Engineer: The target is a nucleotidyltransferase domain-containing protein from the Asgard group, possibly just one domain of it.

Target sequence: MIDLKAIEKIAHDFALKLVYLFGSKAKDINTPVSDIDIAVFIDNYEHQDLRQVFLDLIFEFSQLFKSDKIDLLILNEAPITIQFKVISEGKPLFQVNPEYRADYEEKVVKLYLDFKKIEDDYYETMHKRILGAASK

Starting minibinder: SLEEAIEEFEEYAEENGDYVEVEPDDNSLLVRIEFNGQEREFRISGLPEELFEELVEAFRERFKEER

In silico complex, binder last:
Amino acid sequence: MIDLKAIEKIAHDFALKLVYLFGSKAKDINTPVSDIDIAVFIDNYEHQDLRQVFLDLIFEFSQLFKSDKIDLLILNEAPITIQFKVISEGKPLFQVNPEYRADYEEKVVKLYLDFKKIEDDYYETMHKRILGAASK
Amino acid sequence: SLEEAIEEFEEYAEENGDYVEVEPDDNSLLVRIEFNGQEREFRISGLPEELFEELVEAFRERFKEER
């Protein structure tokens, strides 16, 4: 059982806007201690002492989940493909409000689709160049 | 440099009978620590590589204070 009130307190203490649990959680009792994959979106990211925030967060989550294996993802400037994976496959554990999360996720989807289109065009062009050199 | 910060952290751990392994890559920093008989593993992702050196130094300072 995830203690959502404890997560809310961490989020307020560290000015987090969003917290997601993502990745695969080991449910198999015979699996070693599984990684806890946590993604956070930090308010005023550019104005914080990031090294201290990251250290304190990782230790707070370590205590909360009682886990010695914490994988912390900072969403603020993560690659858009990774952000998309988190919102698509993850479970939200905290949001400052539902509208904020909805707006964030909509932005990620739009940026991801733009990125995907550019990537697809690049590989298609490269593929055609190789085939053109070997034309029939 | 990041390589010097890693070496200093690893040397600090060895001098105190502990173990540290730091593995950076393009978008994440993995720190494995065995400290007081307890093994811990932390990965921080979504950061530019330019912050990794400061993070390694901060990890070392944090664990110096915990001893």

Analyst: Every structure and effect discussed here comes from computational prediction, not measurement.

Engineer: What does p.Phe42Val + p.Glu54Gly + p.Leu55Arg do to the starting binder?

Analyst: It is predicted to weaken binding greatly, leaving no reliable placement on the target. In the starting design, Phe42 on the binder's third strand rests against target Ile58 and Phe59. On the binder's second helix, Leu55 meets target Arg51 and Phe54, while Glu54 grazes Arg51. Valine fills less space, glycine can destabilize a helix, and arginine may repel Arg51, so any of them could contribute.

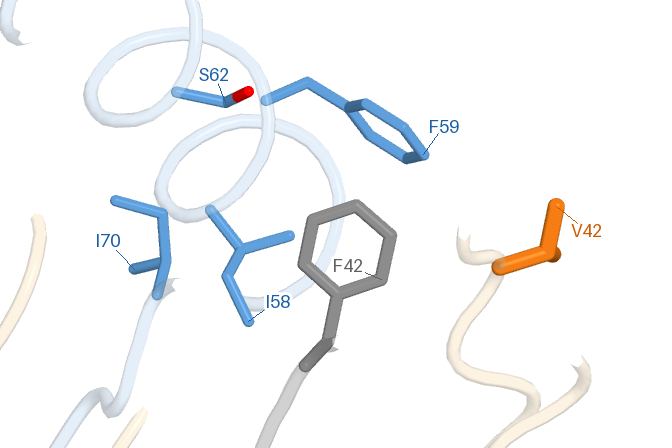
The p.Phe42Val replacement overlaid on the earlier pose, old side chain gray and new orange, with target Ile58, Phe59, Ser62 and Ile70 in blue. These views use one predicted model apiece and draw its polar contacts as dashes; some don't hold up in repeat predictions, and the text doesn't count them.

Engineer: And p.Ser45Arg, on the third strand?

Analyst: This is predicted to strengthen binding and becomes the current lead. Arginine keeps serine's backbone hydrogen bonds to target Leu72 and Ile74 and its contact with Leu73. It also reaches target Phe22 and forms salt bridges with Asp37 and Asp71, so complementary charge may explain the gain.

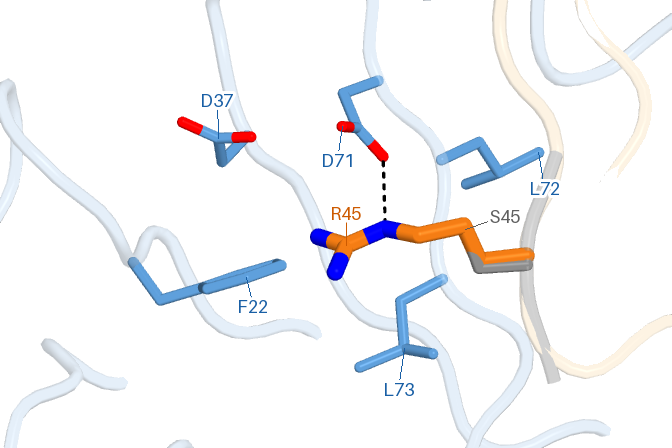
The p.Ser45Arg replacement with target Phe22, Asp37, Asp71, Leu72 and Leu73.

Engineer: How does p.Gln38Arg + p.Glu49Ser + p.Glu54Asp compare with that?

Analyst: Predicted binding strengthens, and all three carry forward. On the third strand, Arg38 turns glutamine's hydrogen bond with target Asp68 into a salt bridge. On the second helix, position 49 has no lasting target contact either way, and the shorter Asp54 still touches target Arg51 but loses its salt bridge. The new charge pair may help, though its share cannot be separated.

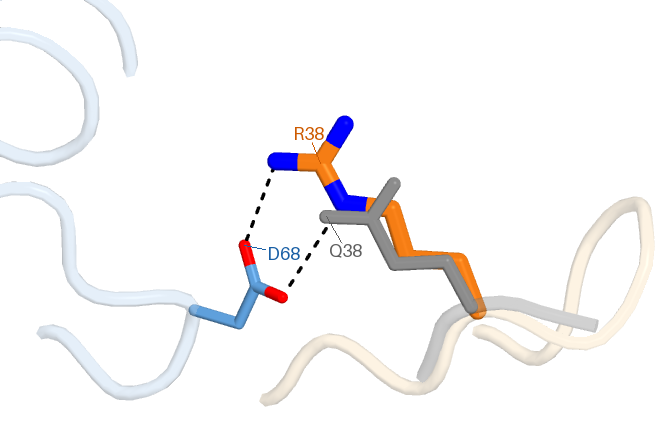
The p.Gln38Arg replacement with target Asp68.

Engineer: What about p.Glu39Met + p.Glu41Lys + p.Phe42Tyr, all on the third strand?

Analyst: Binding is predicted to stay about the same, so the current lead stands. Met39, like glutamate, only brushes target Asp68. Lys41 retains the backbone hydrogen bonds to target Asp68 and Ile70, adding a salt bridge with Asp35 and contact with Lys69. Tyr42 keeps target Ile58 and Phe59 but loses Ile70. Gains and losses may cancel.

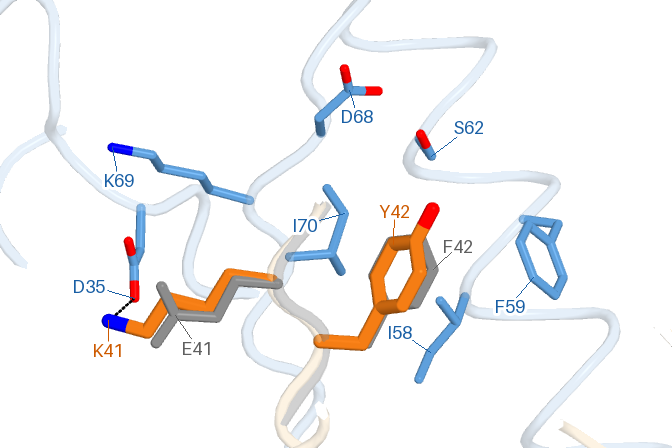
The p.Phe42Tyr and p.Glu41Lys replacements with target Asp35, Ile58, Phe59, Asp68, Lys69 and Ile70.

Engineer: What happens with p.Ile44Val on the same strand?

Analyst: It makes little difference to predicted binding and is not kept. Valine touches target Ile58 just as isoleucine does, suggesting that either branched hydrophobic side chain is adequate.

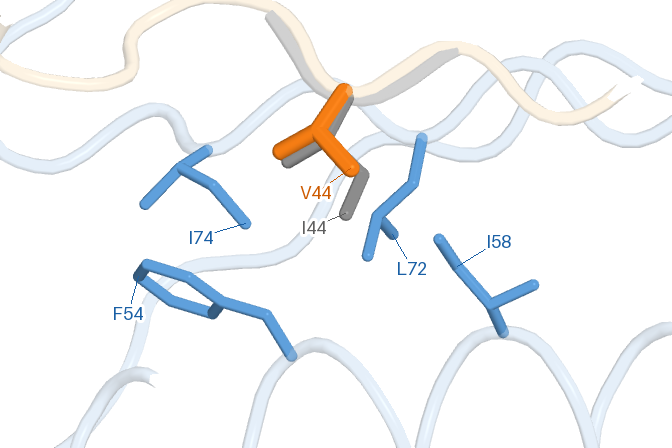
The p.Ile44Val replacement with target Phe54, Ile58, Leu72 and Ile74.

Engineer: And p.Tyr12Trp + p.Leu30Thr, on the binder's first helix and second strand?

Analyst: The pair is predicted to strengthen binding, giving us a new current lead. Neither position holds a steady target contact before or after. Elsewhere, binder Ile44 gains contact with target Phe54, and binder Phe59 with target Ile58. The binder may settle differently against that hydrophobic surface, but this is an inference.

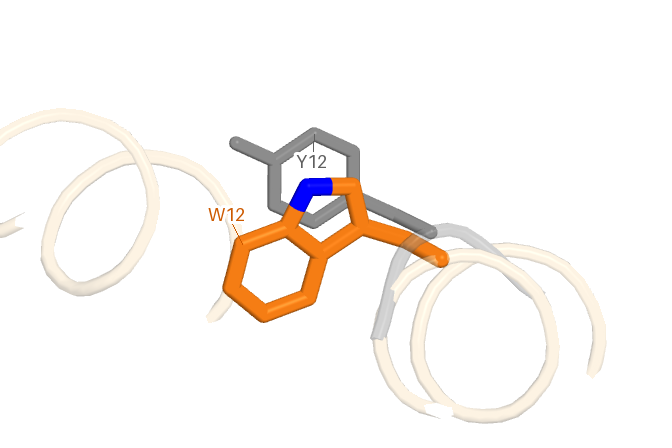
The p.Tyr12Trp replacement, with no target residue close enough to draw.

Engineer: What does p.Phe42Val do alone?

Analyst: It weakens predicted binding and is discarded. Binder Phe42 now spans target Ile58, Phe59, Ser62 and Ile70, whereas valine reaches only Ile58. Binder Ile44 also loses target Phe54, although binder Arg40 picks up target Phe59. Valine suits a strand, but seems too small to cover this patch.

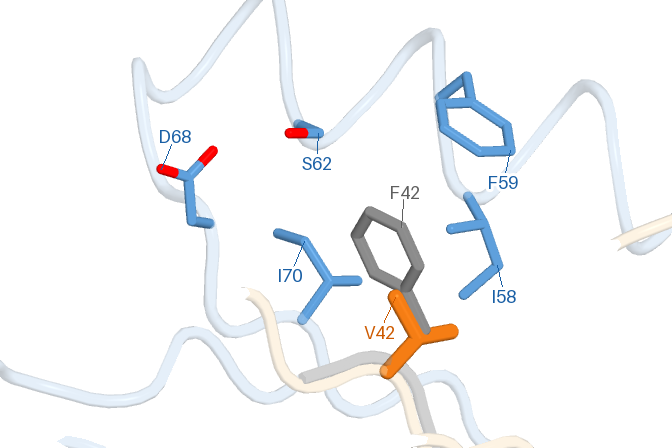
The p.Phe42Val replacement with target Ile58, Phe59, Ser62, Asp68 and Ile70.

Engineer: How does p.Tyr19Phe + p.Phe63Leu fare?

Analyst: No real change in binding is predicted, and the current lead stays. Position 19, on the binder's first strand, makes no regular target contact with either ring. Near the end of the second helix, Leu63 gives up phenylalanine's contact with target Phe59, which therefore looks dispensable.

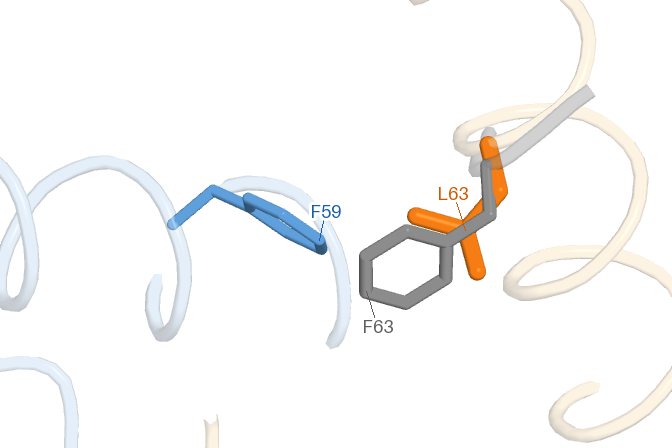
The p.Phe63Leu replacement with target Phe59.

Engineer: What about p.Ile44Val + p.Phe63Leu + p.Lys64Glu?

Analyst: Predicted binding is essentially unchanged, so none carries forward. Binder Val44 keeps target Phe54 but loses Ile58, Leu63 again loses target Phe59, and neighboring position 64 stays uninvolved. Meanwhile, binder Leu55 shifts from target Arg51 to target Leu55, and binder Glu61 forms a salt bridge with Arg51. These rearrangements may offset the losses.

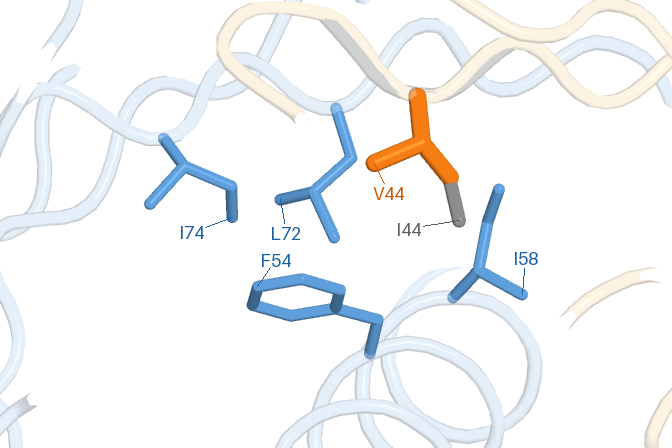
The p.Ile44Val replacement with target Phe54, Ile58, Leu72 and Ile74.

Engineer: And p.Glu41Leu, on the third strand?

Analyst: This leaves predicted binding about level and is not adopted. Leucine preserves the backbone hydrogen bonds to target Asp68 and Ile70 and adds contact with Lys69, while binder Arg45 loses target Phe22. Position 41 seems to work mainly through its backbone, which would explain why it tolerates such different side chains.

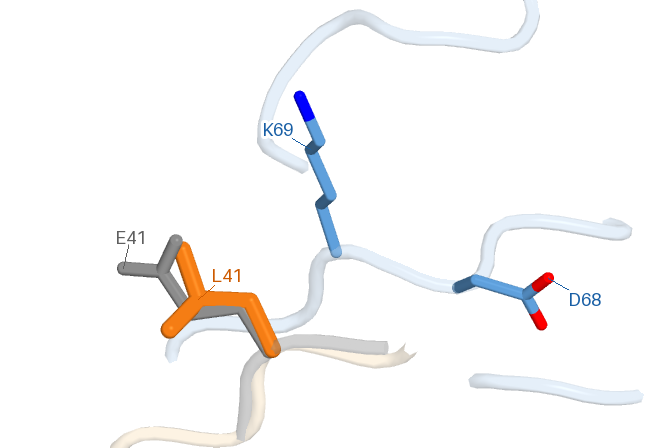
The p.Glu41Leu replacement with target Asp68 and Lys69.

Engineer: What comes of p.Glu14Ala + p.Phe35Arg + p.Phe52Met?

Analyst: Stronger binding is predicted, and this becomes the current lead. The positions lie on the binder's first helix, second strand and second helix, and none consistently touches the target before or after. Binder Glu41 gains target Lys69 and binder Pro48 gains target Phe54, while Arg38 loses some contact with target Asp68 and binder Phe59 loses target Ile58. These mixed shifts do not clearly explain the gain.

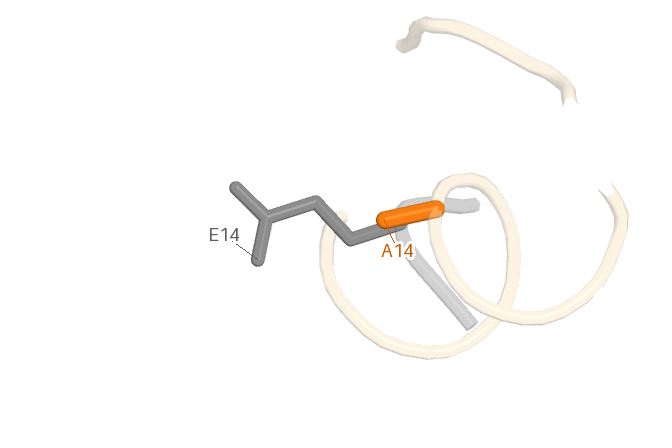
The p.Glu14Ala replacement, with no target residue close enough to draw.

Engineer: What about p.Leu55Arg + p.Phe59Lys, both on the second helix?

Analyst: Together they are predicted to weaken binding severely, with no dependable bound arrangement, and are dropped. In the current lead, binder Leu55 lies against target Arg51, and binder Phe59 against target Leu55 and Phe59. Positive charges probably fit poorly on a hydrophobic surface bordered by arginine, though neither replacement is isolated.

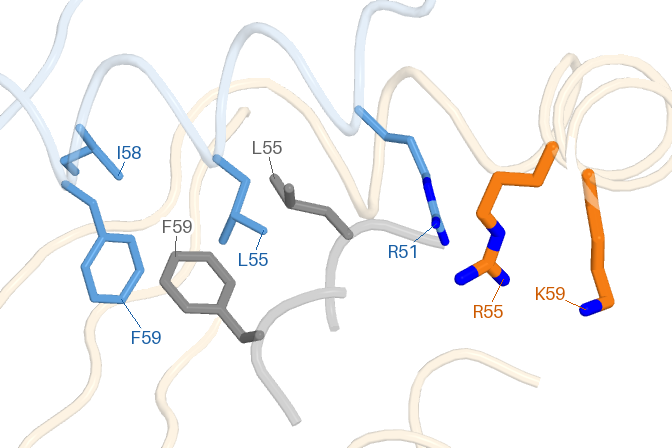
The p.Phe59Lys and p.Leu55Arg replacements overlaid on the earlier pose, with target Arg51, Leu55, Ile58 and Phe59.

Engineer: How about p.Arg40Asn + p.Phe42Trp + p.Gly46Val?

Analyst: This design is predicted to weaken binding, so the current lead remains. On the third strand, Arg40 rests against target Asp68, whereas asparagine only skims Ser67 and Asp68. Trp42 keeps target Ile58 and Phe59 but, like tyrosine, loses Ile70. In the following loop, Val46 turns glycine's marginal contacts into packing with target Leu73, Glu77 and Ala78. That apparently fails to compensate, and valine might also strain the loop.

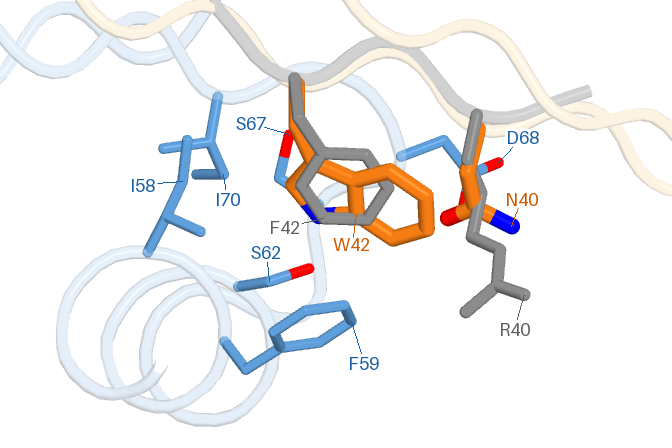
The p.Phe42Trp and p.Arg40Asn replacements with target Ile58, Phe59, Ser67, Asp68 and Ile70.

Engineer: And p.Glu41Asp + p.Arg43Lys + p.Phe59Lys?

Analyst: Predicted binding weakens sharply, no credible complex emerges, and none is kept. In the current lead, binder Glu41 and Arg43 hydrogen-bond through their backbones to target Asp68, Ile70 and Leu72, and also touch Lys69 and Asp71. Aspartate is less suited to strands and might disturb that pairing. Lysine in place of binder Phe59 again accompanies a collapse, making lost hydrophobic packing a plausible but unproven cause.

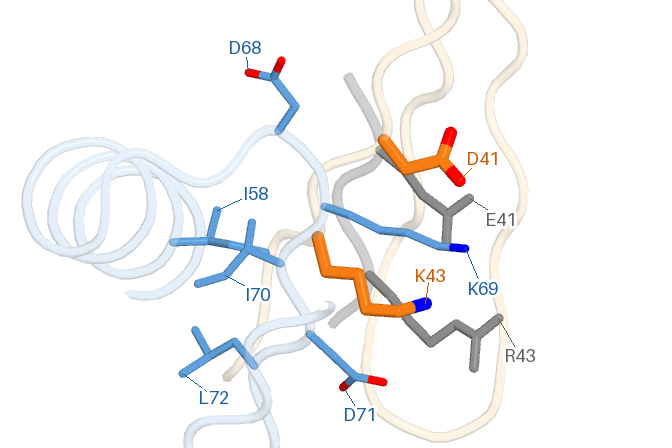
The p.Arg43Lys and p.Glu41Asp replacements overlaid on the earlier pose, with target Asp68, Lys69, Ile70, Asp71 and Leu72.

Engineer: What does p.Arg45Ser, restoring the starting residue, do?

Analyst: Binding is predicted to hold roughly steady, and the current lead keeps arginine. Serine loses the salt bridge with target Asp71 but retains Leu73 contact and the backbone bonds to Leu72 and Ile74. Arginine's earlier advantage seems to depend on context: in the current lead it already lacks its contacts with target Asp37 and Phe22.

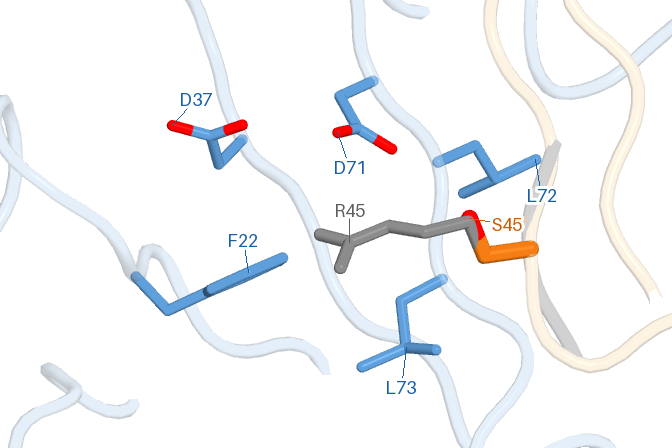
The p.Arg45Ser replacement with target Phe22, Asp37, Asp71, Leu72 and Leu73.

Engineer: And p.Asp54Glu, restoring the starting residue on the second helix?

Analyst: The predicted effect on binding is negligible, so aspartate stays. Both side chains touch target Arg51, and either acid appears to suit this positive neighbor.

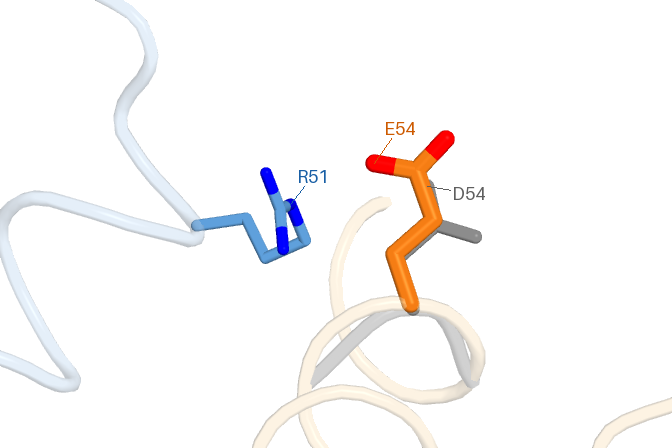
The p.Asp54Glu replacement with target Arg51.

Engineer: Which design comes out best overall?

Analyst: The current lead, predicted to bind far more strongly than the start, with a confidently modelled interface. It carries p.Tyr12Trp + p.Glu14Ala + p.Leu30Thr + p.Phe35Arg + p.Gln38Arg + p.Ser45Arg + p.Glu49Ser + p.Phe52Met + p.Glu54Asp.

Final sequence: SLEEAIEEFEEWAAENGDYVEVEPDDNSLTVRIERNGREREFRIRGLPSELMEDLVEAFRERFKEER

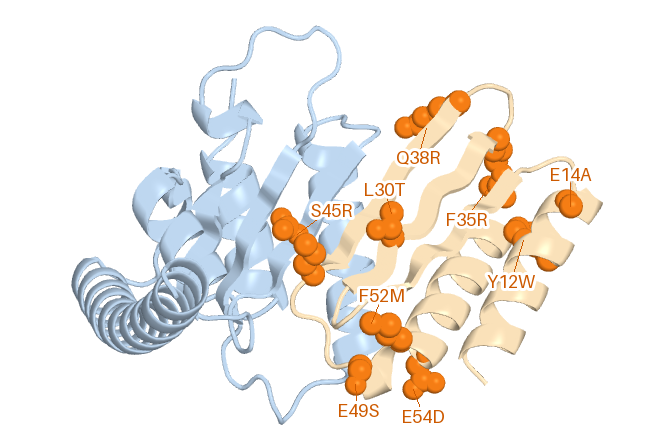
The final complex, target pale blue and binder pale orange, with side chains that differ from the start shown as orange spheres.

Engineer: What does this target want from a binder?

Analyst: The predictions favor a strand that pairs, through the backbones of binder positions 41, 43 and 45, with the target's stretch from Asp68 to Ile74. Beside it, they favor hydrophobic cover for the target helix bearing Phe54, Leu55, Ile58 and Phe59. In the binder, that means phenylalanine at 42, isoleucine or valine at 44, and probably retaining Leu55 and Phe59, while position 63 is more forgiving.

Around the edges, the favored design places arginines at binder 38 and 40 near target Asp68, an optional arginine at 45 near Asp71, and an acid at 54 near Arg51. Replacements away from the interface can help too. The predictions argue against shrinking binder Phe42 to valine and, from combined replacements only, against positive charges at binder 55 and 59.